# Binding a Greasy, Charged Face of RecX: Questions and Answers

## The chemical problem

The target is the regulatory protein RecX from Halanaerobiaceae; RecX proteins are known as modulators of the recombinase RecA. The site mixes two demands. Target residues Phe24, Leu27, Leu58, Leu61 and Tyr63 offer a greasy surface that wants to be covered. Around them stand positive charges (Lys20, Arg57, Arg68) and negative ones (Glu31, Asp60, Asp62), so a binder needs oily side chains and correctly placed charges side by side.

Every structure and every verdict on binding here comes from a structure prediction model scoring its own modelled interfaces; nothing was measured.

Target sequence: MKKRLLPVRKNLDDCLQSAKDDAFNLLSYRERSENELKKRLLRKGHKRAIINQVIARLKDLDYLNDKRFAEMWIRDRIANKPRGRYYLKKELKNKGVKPAVIASVLNKLLTDGNEKEMAEKLANKWIKSHSIDKYHEAEYFLRLKRYLRNKGFSFDLVNIVVSKIEENQ

The binder is a 64-residue minibinder that meets this site with two helices, called helix 1 and helix 2 below.

Starting binder sequence: DEREKELEERARDFFEFFAAAFARFIKESKSGDPKGAKNAFNYFILNFRRFVRALREYLRSRRQ

Structure prediction before any mutation:
């Protein structure tokens, strides 16, 4: 919501409650990182000092937890939107999650096996939507490798996945 | 006392969050998205449990 014109704000308790109400509404949809919630409350027009107090309260109540947020994010990506570890790391960094937390959660939830499965799933989906031209077969598989690299998979994993697909042609 | 009042405030905050989660679930249940409704229901149940725990802690503090 854009900042709207309002009369002079009420006492401190009213400002805190207004920011808490907005935070509870945002958190009712899903887990959020501390940084994301702070940005959303700033955009709604709350003062930084009020936001900091609300954030501290929500952390105390365990309604904000960046590790829990990162776990939810990665589980959702594994289930619904396959991405490689480099893409996932970038997304969580952009959400303000600290590097140590990102590494811990990725190591816990993203195995080499399930990352390979995600790459294979995306590759097969891409192949079903892209016709192979037998006169440009090398270019076709280079495009597939680029696609998978853009989804955040390592060079080594992409080469393994695509080479297996080429062999089965 | 100060601890009893803090525990009451915590229970009130958990209730408000539970109420927001419930309102979201009702909205999702009407949307025709079964996955969204299931996710919202699970989140609502989680927050109900948090509220009940906070309420029990507050009530225990009053017996002291």
């Amino acid at each position: 919501m854009k900042k709207r014109l309002l009369p002079v704000r009420k006492n401190l308790d009213d400002c805190l409650q207004s920011a808490k109400d907005d935070a509870f509404n945002l958190l009712s949809y899903r887990e959020r990182s501390e940084n994301e919630l702070k940005k959303r409350l700033l955009r709604k027009g709350h003062k930084r000092a009020i936001i900091n107090q609300v954030i501290a309260r929500l952390k105390d109540l365990d309604y904000l937890n960046d590790k829990r947020f990162a776990e939810m994010w990665i589980r959702d990506r594994i289930a619904n939107k396959p991405r490689g570890r480099y893409y996932l790391k970038k997304e969580l960094k952009n959400k303000g999650v600290k590097p140590a937390v990102i590494a811990s959660v990725l190591n816990k939830l993203l195995t080499d096996g399930n990352e390979k499965e995600m790459a294979e799933k995306l590759a097969n989906k891409w192949i079903k939507s892209h016709s192979i031209d037998k006169y440009h077969e090398a270019e076709y598989f280079l495009r597939l490798k680029r696609y998978l690299r853009n989804k955040g998979f390592s060079f080594d994993l992409v080469n393994i996945v695509v080479s297996k697909i080429e062999e089965n042609q | 006392d100060e601890r009893e009042k803090e525990l009451e405030e915590r229970a009130r905050d958990f209730f408000e969050f539970f109420a927001a989660a419930f309102a979201r679930f009702i909205k999702e249940s009407k949307s025709g998205d079964p996955k969204g409704a299931k996710n919202a229901f699970n989140y609502f149940i989680l927050n109900f449990r948090r509220f009940v725990r906070a309420l029990r802690e507050y009530l225990r503090s009053r017996r002291q």

Each variant is compared with the parent, the best design so far.

## Asn47→Ala

Q: Binder residue 47 sits on helix 2, facing target Tyr63. How does the mutation Asn47→Ala fare against the starting design?

A: The variant is superior by the score, and it becomes the parent. Asn47 hydrogen-bonds to target Tyr63, while Ala47 makes no steady contact. Elsewhere, binder Glu16 gains a salt bridge with Lys20 and Phe17 reaches Ser28, though Arg50 loses its hydrogen bond to the backbone of Asp62. A plausible inference is that a small side chain sits more easily here than a polar one.

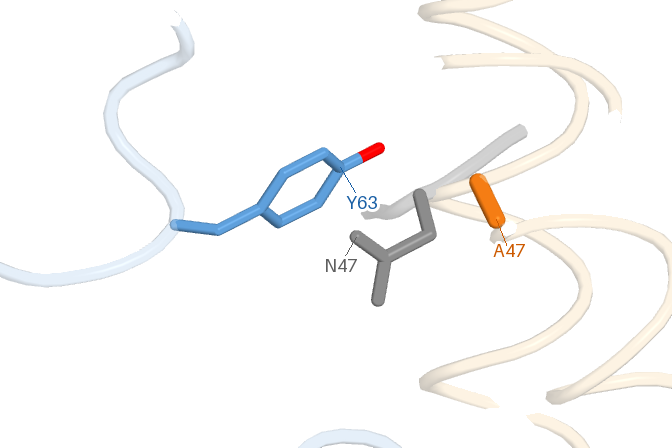
Close-up of Asn47→Ala beside target Tyr63, with the old side chain gray, the new one orange and the target blue. Only one of the repeated predictions is pictured each time, with dashes for its possible hydrogen bonds; the description keeps to bonds found in a majority of the models.

## Phe14→Ile + Phe17→Val

Q: Both residues lie on helix 1, over the greasy part of the site. What happens when both aromatic rings are replaced together?

A: The variant is strongly disfavored by the calculation, so the parent stays. In the parent, Phe14 packs against target Leu61 and Tyr63, and Phe17 covers Phe24, Leu27, Ser28 and Tyr63. With Ile14 and Val17 the model no longer settles on a reliable placement. Loss of aromatic bulk is a likely reason, but the pair doesn't show which mutation matters more.

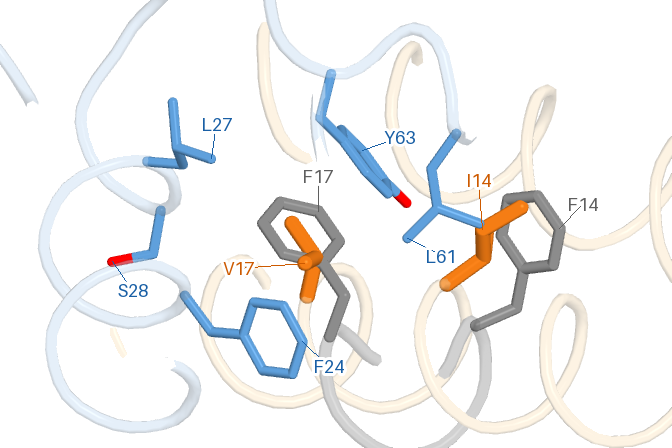
Close-up of Phe14→Ile and Phe17→Val with target Phe24, Leu27, Ser28, Leu61 and Tyr63.

## Glu9→Lys + Asp13→Arg

Q: Here two acidic residues on helix 1 turn basic. Does the site accept the reversed charges?

A: Predicted affinity decreases greatly, and the parent is kept. Asp13 forms salt bridges with target Lys20 and Arg57 and also packs on Leu61; Glu9 only grazes Arg57. The variant's pose can't be trusted. Placing positive charge near Lys20 and Arg57 probably causes repulsion, although the two mutations aren't separated.

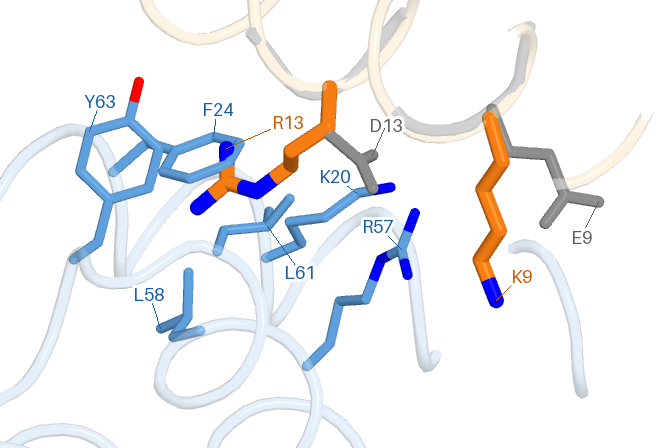
Close-up of Glu9→Lys and Asp13→Arg, the variant laid onto the parent's pose, with target Lys20, Phe24, Arg57, Leu58, Leu61 and Tyr63.

## Asn39→Glu + Arg50→Met

Q: Both positions are on helix 2, with residue 50 lying against target Tyr63. What do a new acid and a lost base do together?

A: This variant is far inferior by the score and isn't carried forward. Arg50 packs on Tyr63 in the parent, whereas Asn39 is only marginally in touch with Tyr29. No dependable pose remains to show what Glu39 or Met50 does. These few contacts don't explain so large a drop, nor do they tell the two mutations apart.

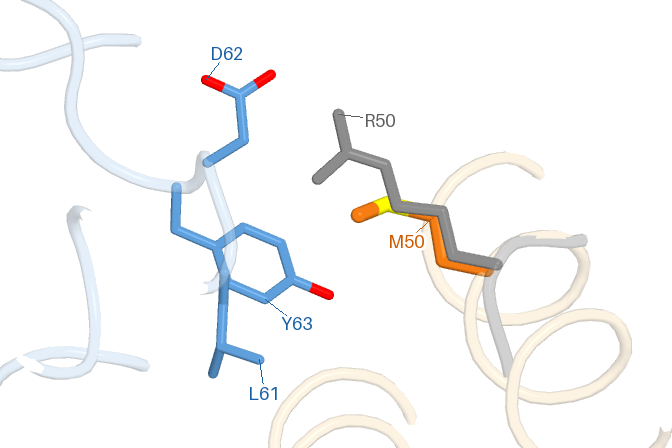
Close-up of Arg50→Met, the variant laid onto the parent's pose, with target Leu61, Asp62 and Tyr63.

## Phe17→Ile

Q: Now residue 17 on helix 1 changes by itself. Can a smaller, non-aromatic side chain stand in for phenylalanine?

A: Not in this parent: the calculation disfavors the variant by a wide margin, and Phe17 stays. The phenylalanine packs on target Phe24, Leu27, Ser28 and Tyr63, and with Ile17 the predicted placement becomes unreliable. Isoleucine is still oily, so the inference is that its smaller size leaves part of this surface uncovered among the present neighbors.

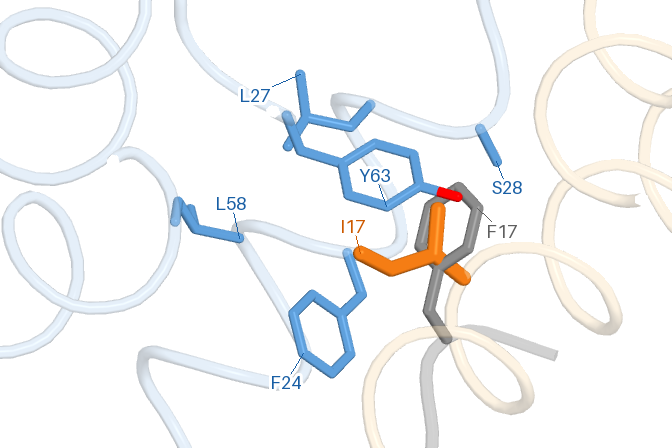
Close-up of Phe17→Ile with target Phe24, Leu27, Ser28, Leu58 and Tyr63.

## Ala21→Phe + Tyr43→Arg

Q: Residue 21 is on helix 1 near target Ser28; residue 43 is on helix 2 near the loop holding Arg30 and Glu31. What does the pair bring?

A: Predicted affinity increases, and both mutations enter the parent. Ala21 scarcely meets Ser28, but Phe21 packs on target Leu27, Ser28 and Tyr63. Tyr43 packs on Ser28, Tyr29 and Arg30 and hydrogen-bonds to the backbone of Glu31; Arg43 instead forms a salt bridge with Glu31, hydrogen-bonds to the backbone of Leu27 and still packs on Arg30.

Binder Phe17 now reaches Leu58 but leaves Ser28, Arg50 pairs with Asp62, and Glu16 loses Lys20. Added greasy cover and a matched charge may both help; their shares are unknown.

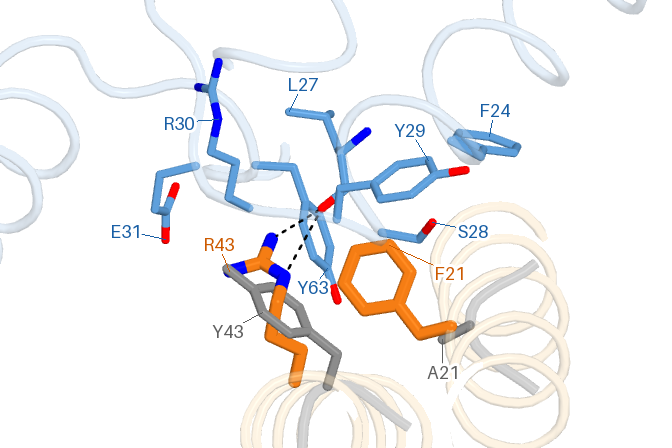
Close-up of Ala21→Phe and Tyr43→Arg with target Phe24, Leu27, Ser28, Tyr29, Arg30, Glu31 and Tyr63.

## Ala47→Arg

Q: Position 47 on helix 2 is revisited, this time with a long, charged side chain. Is there a use for it?

A: The variant is far inferior by the score, and Ala47 remains. Alanine only skims target Tyr63, and Arg47 leaves the model without a confident arrangement. The likely trouble is bulk, charge or both at a spot where a small side chain is accepted.

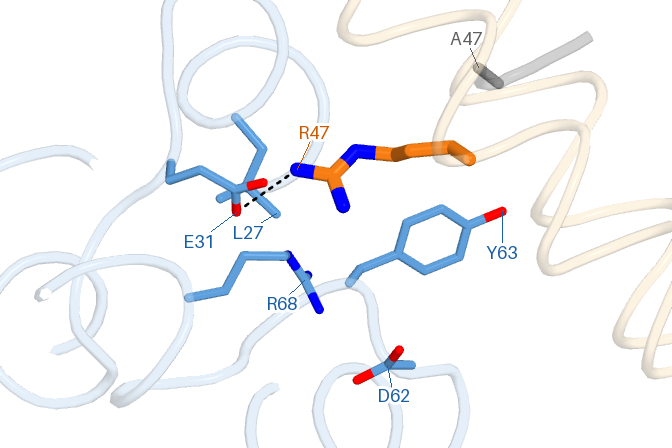
Close-up of Ala47→Arg with target Leu27, Glu31, Asp62, Tyr63 and Arg68.

## Glu6→Ser + Glu16→Pro

Q: Two glutamates on helix 1 are replaced, one by a small polar residue and one by proline. How does the interface respond?

A: Badly: predicted affinity decreases by a large amount, and neither mutation is kept. Glu6 has a salt bridge with target Arg57, despite lying near the like-charged Asp60. Glu16 hydrogen-bonds to Gln17 and packs on Phe24. The variant has no reliable pose. Proline tends to disrupt helices, so Pro16 is a reasonable suspect, but the loss of Glu6 can't be excluded.

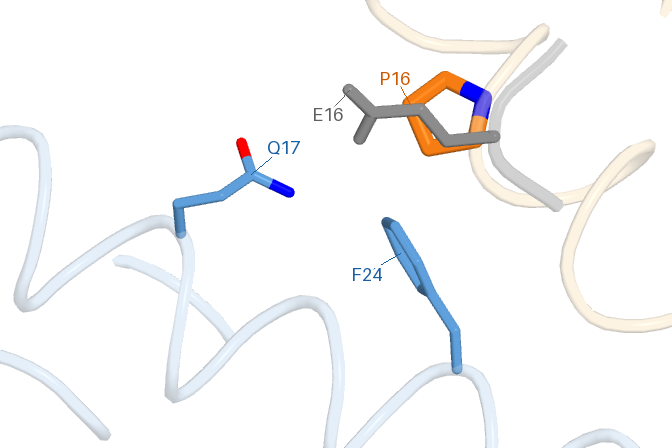
Close-up of Glu16→Pro with target Gln17 and Phe24.

## Phe17→Ile, with Phe21 and Arg43 present

Q: The parent has changed since this helix 1 mutation was last tried. Do the new neighbors alter its effect?

A: No, the variant is again heavily disfavored, and Phe17 stays. This time there are contacts to compare. Phe17 packs on target Phe24, Leu27, Leu58 and Tyr63; Ile17 keeps only Phe24 and Tyr63. Binder Phe14 also loses Leu61 and Tyr63, and Phe21 loses Tyr63. New salt bridges from Arg50 to Glu31 and Arg53 to Asp62 don't make up for this in the score, which suggests that greasy cover matters more here.

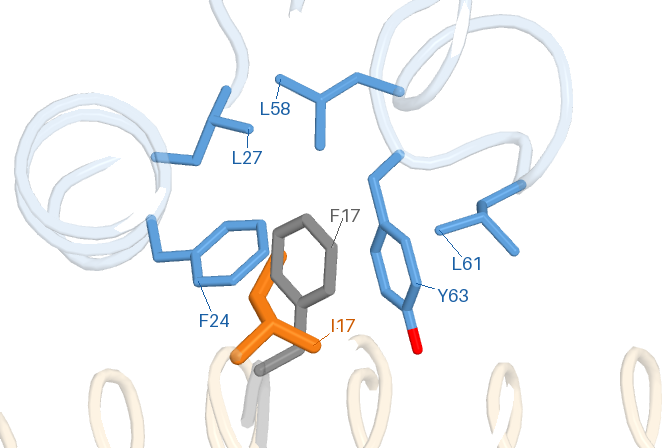
Close-up of Phe17→Ile with target Phe24, Leu27, Leu58, Leu61 and Tyr63.

## Arg10→Asp + Phe17→Tyr

Q: On helix 1, a base becomes an acid while phenylalanine gains a hydroxyl group. What is the result?

A: The variant is plainly inferior by the score, so the parent is unchanged. Arg10 forms a salt bridge with target Asp60 and packs on Leu61, even with Arg57 close by; Asp10 holds no steady contact. Tyr17 just brushes Tyr63, where Phe17 had covered four residues. The binder adopts a different pose. Repulsion between Asp10 and Asp60 could contribute, but the mutations aren't isolated.

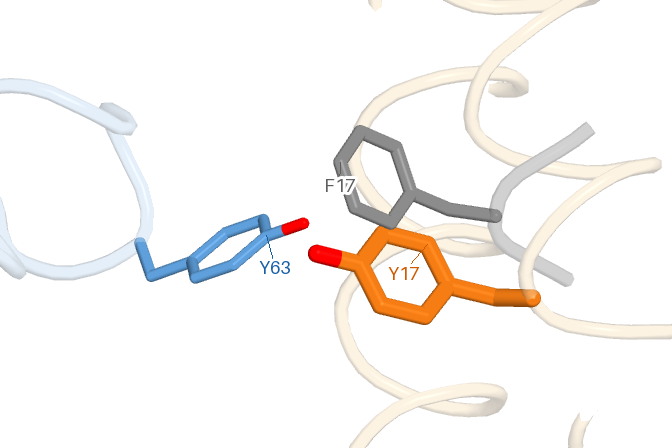
Close-up of Phe17→Tyr near target Tyr63, with the old binder laid onto the new pose.

## Arg24→Tyr

Q: Residue 24 on helix 1 lies by target Ser28 and Tyr29. Can an aromatic ring replace its charged side chain?

A: The calculation disfavors it strongly, and Arg24 is retained. Arginine hydrogen-bonds to target Asn25, Ser28 and Tyr29 and packs on the latter two. With Tyr24 the pose is no longer confident. Tyrosine is shorter and uncharged, so it probably can't replace that set of polar contacts.

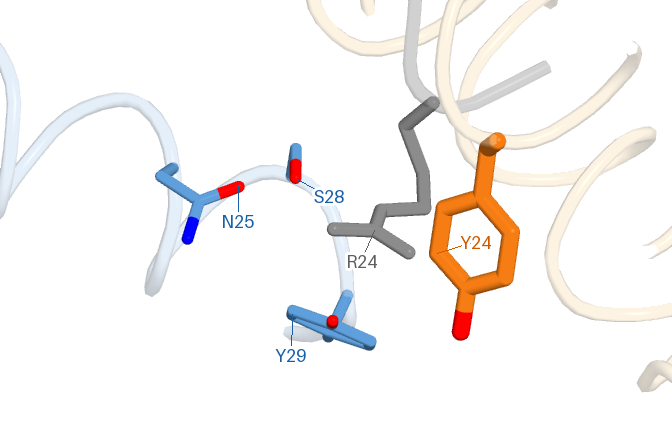
Close-up of Arg24→Tyr, the variant laid onto the parent's pose, with target Asn25, Ser28 and Tyr29.

## Glu6→Ile + Arg24→Met

Q: Two charged residues on helix 1 both become oily. Does the score move?

A: Hardly: predicted affinity is about the same, and the parent is kept. Yet the salt bridge from Glu6 to target Arg57 and the contacts of Arg24 with Asn25, Ser28 and Tyr29 all vanish, with nothing steady from Ile6 or Met24. The binder sits in a different pose, so this result says little about either position in the original one, and the contacts don't explain the even score.

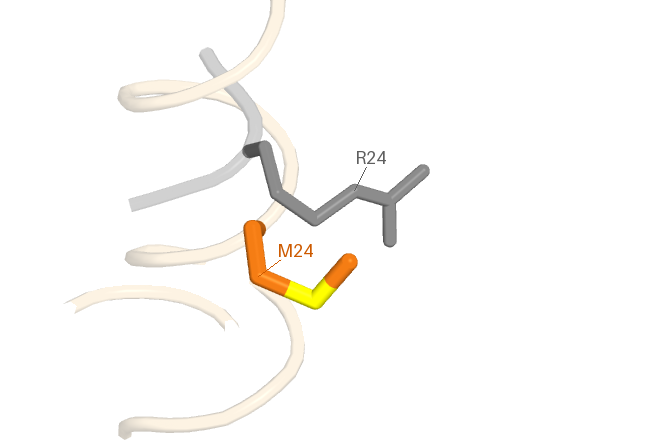
Close-up of Arg24→Met, with the old binder laid onto the new pose and no target residue close enough to be drawn.

## Phe17→Ala

Q: What if residue 17 on helix 1 is cut back to a methyl group?

A: The variant is inferior by a large margin, and Phe17 survives. Its packing on target Phe24, Leu27, Leu58 and Tyr63 gives way to a placement the model can't support. Alanine is too small to cover that surface, which is the likely reason.

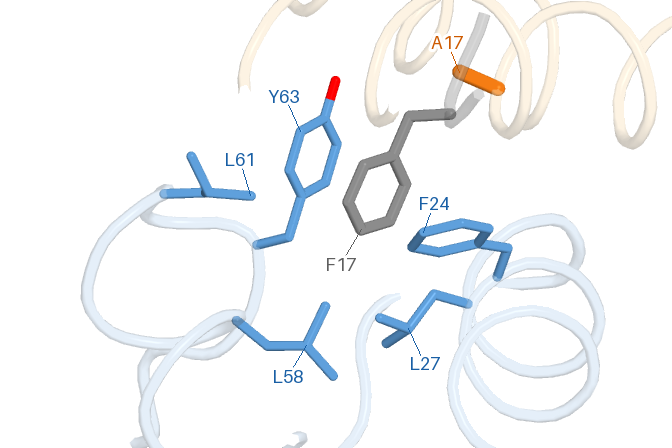
Close-up of Phe17→Ala, the variant laid onto the parent's pose, with target Phe24, Leu27, Leu58, Leu61 and Tyr63.

## Ala47→Val

Q: Valine is only modestly larger than alanine and equally uncharged. Does helix 2 tolerate it at position 47?

A: Predicted affinity decreases sharply, and Ala47 stays. Both side chains lie at the edge of contact with target Tyr63, so the direct change is slight. Farther off, binder Phe14 loses Leu61 and Tyr63 and Phe21 loses Tyr63, while Glu16 gains Lys20 and Arg50 packs on Arg68. The added bulk may shift the helices slightly, at the expense of greasy packing.

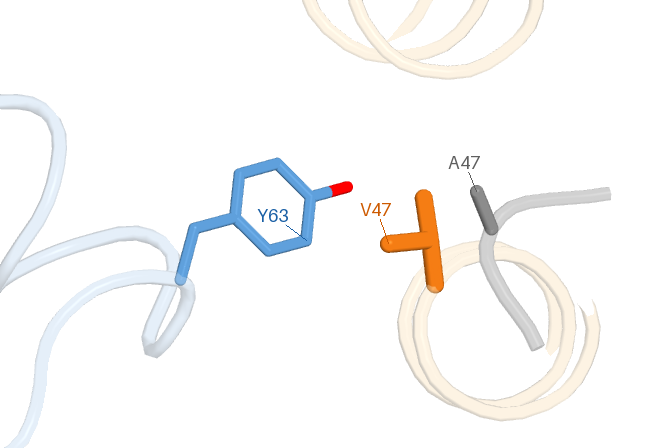
Close-up of Ala47→Val with target Tyr63.

## Arg24→Met + Glu28→Gln

Q: Methionine returns at position 24, now with a neutral partner at 28, also on helix 1. How does this pair compare?

A: It is far inferior by the score, and neither mutation is adopted. The hydrogen bonds of Arg24 to target Asn25, Ser28 and Tyr29 have no dependable replacement, because the pose is uncertain. Glu28 merely touches Tyr29. Losing arginine's polar contacts is the likelier cause, though the pair leaves that unproven.

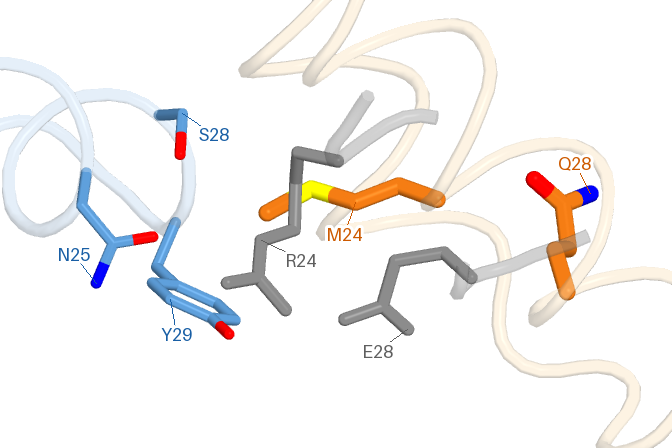
Close-up of Arg24→Met and Glu28→Gln with target Asn25, Ser28 and Tyr29.

## Asp13→Met + Phe17→Ile

Q: On helix 1, an acid becomes a long oily residue while Ile17 appears once more. What does the combination do?

A: The calculation favors it by a wide margin, and both mutations join the parent. Asp13 gives up salt bridges with target Lys20 and Arg57, but Met13 packs on Phe24, Arg57, Leu58 and Leu61. Ile17 keeps Phe24 and Tyr63 while losing Leu27 and Leu58.

Binder Glu16 now pairs with Lys20, and Arg24 bonds to the backbone of Ser28, no longer to Tyr29; Arg43 loses Glu31. Since Ile17 alone is far inferior in this same parent, Met13 seems to compensate, perhaps by covering Leu58. Met13 alone remains untested.

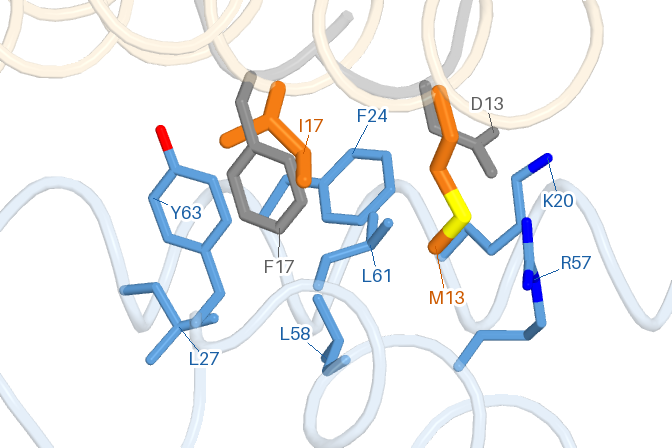
Close-up of Asp13→Met and Phe17→Ile with target Lys20, Phe24, Leu27, Arg57, Leu58, Leu61 and Tyr63.

## The overall best

The last variant is the best design of all, far superior to the start by the score. It carries Asp13→Met, Phe17→Ile, Ala21→Phe, Tyr43→Arg and Asn47→Ala.

Final binder sequence: DEREKELEERARMFFEIFAAFFARFIKESKSGDPKGAKNAFNRFILAFRRFVRALREYLRSRRQ

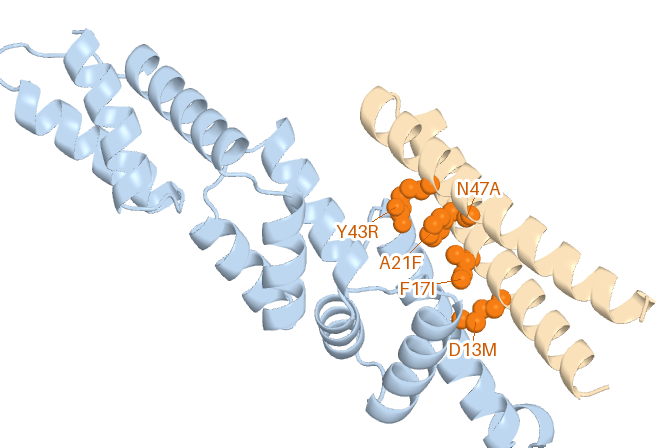
The whole final complex, with the target pale blue, the binder pale orange and the side chains that differ from the start as orange spheres.

## What this target wants from a binder

The predictions favor a continuous oily strip along helix 1. In the final model, Met13, Phe14, Ile17, Ala20 and Phe21 cover target Phe24, Leu27, Leu58, Leu61 and Tyr63 between them. Positions 13 and 17 are best chosen together: with Asp13, every replacement tried for Phe17 fares worse, alone or in a pair, while Ile17 succeeds beside Met13. Arginine at 13 is a poor prospect near Lys20 and Arg57, though it was tried only with Lys9.

Charges belong around that strip, matched to their partners. Arg10 suits Asp60, Glu16 suits Lys20, and Arg43 suits the backbone of Leu27 and Ser28. Arg24 is best kept for its polar contacts near Ser28; the one neutral result without it comes from a different pose. Arg50 reaches the backbone of Asp62 and packs on Tyr63, but its replacement was tested only in a pair.

Position 47 on helix 2 wants to be small: alanine is favored over asparagine, arginine and even valine. Proline within helix 1 is best avoided, on general grounds as well as from the one pair that included it.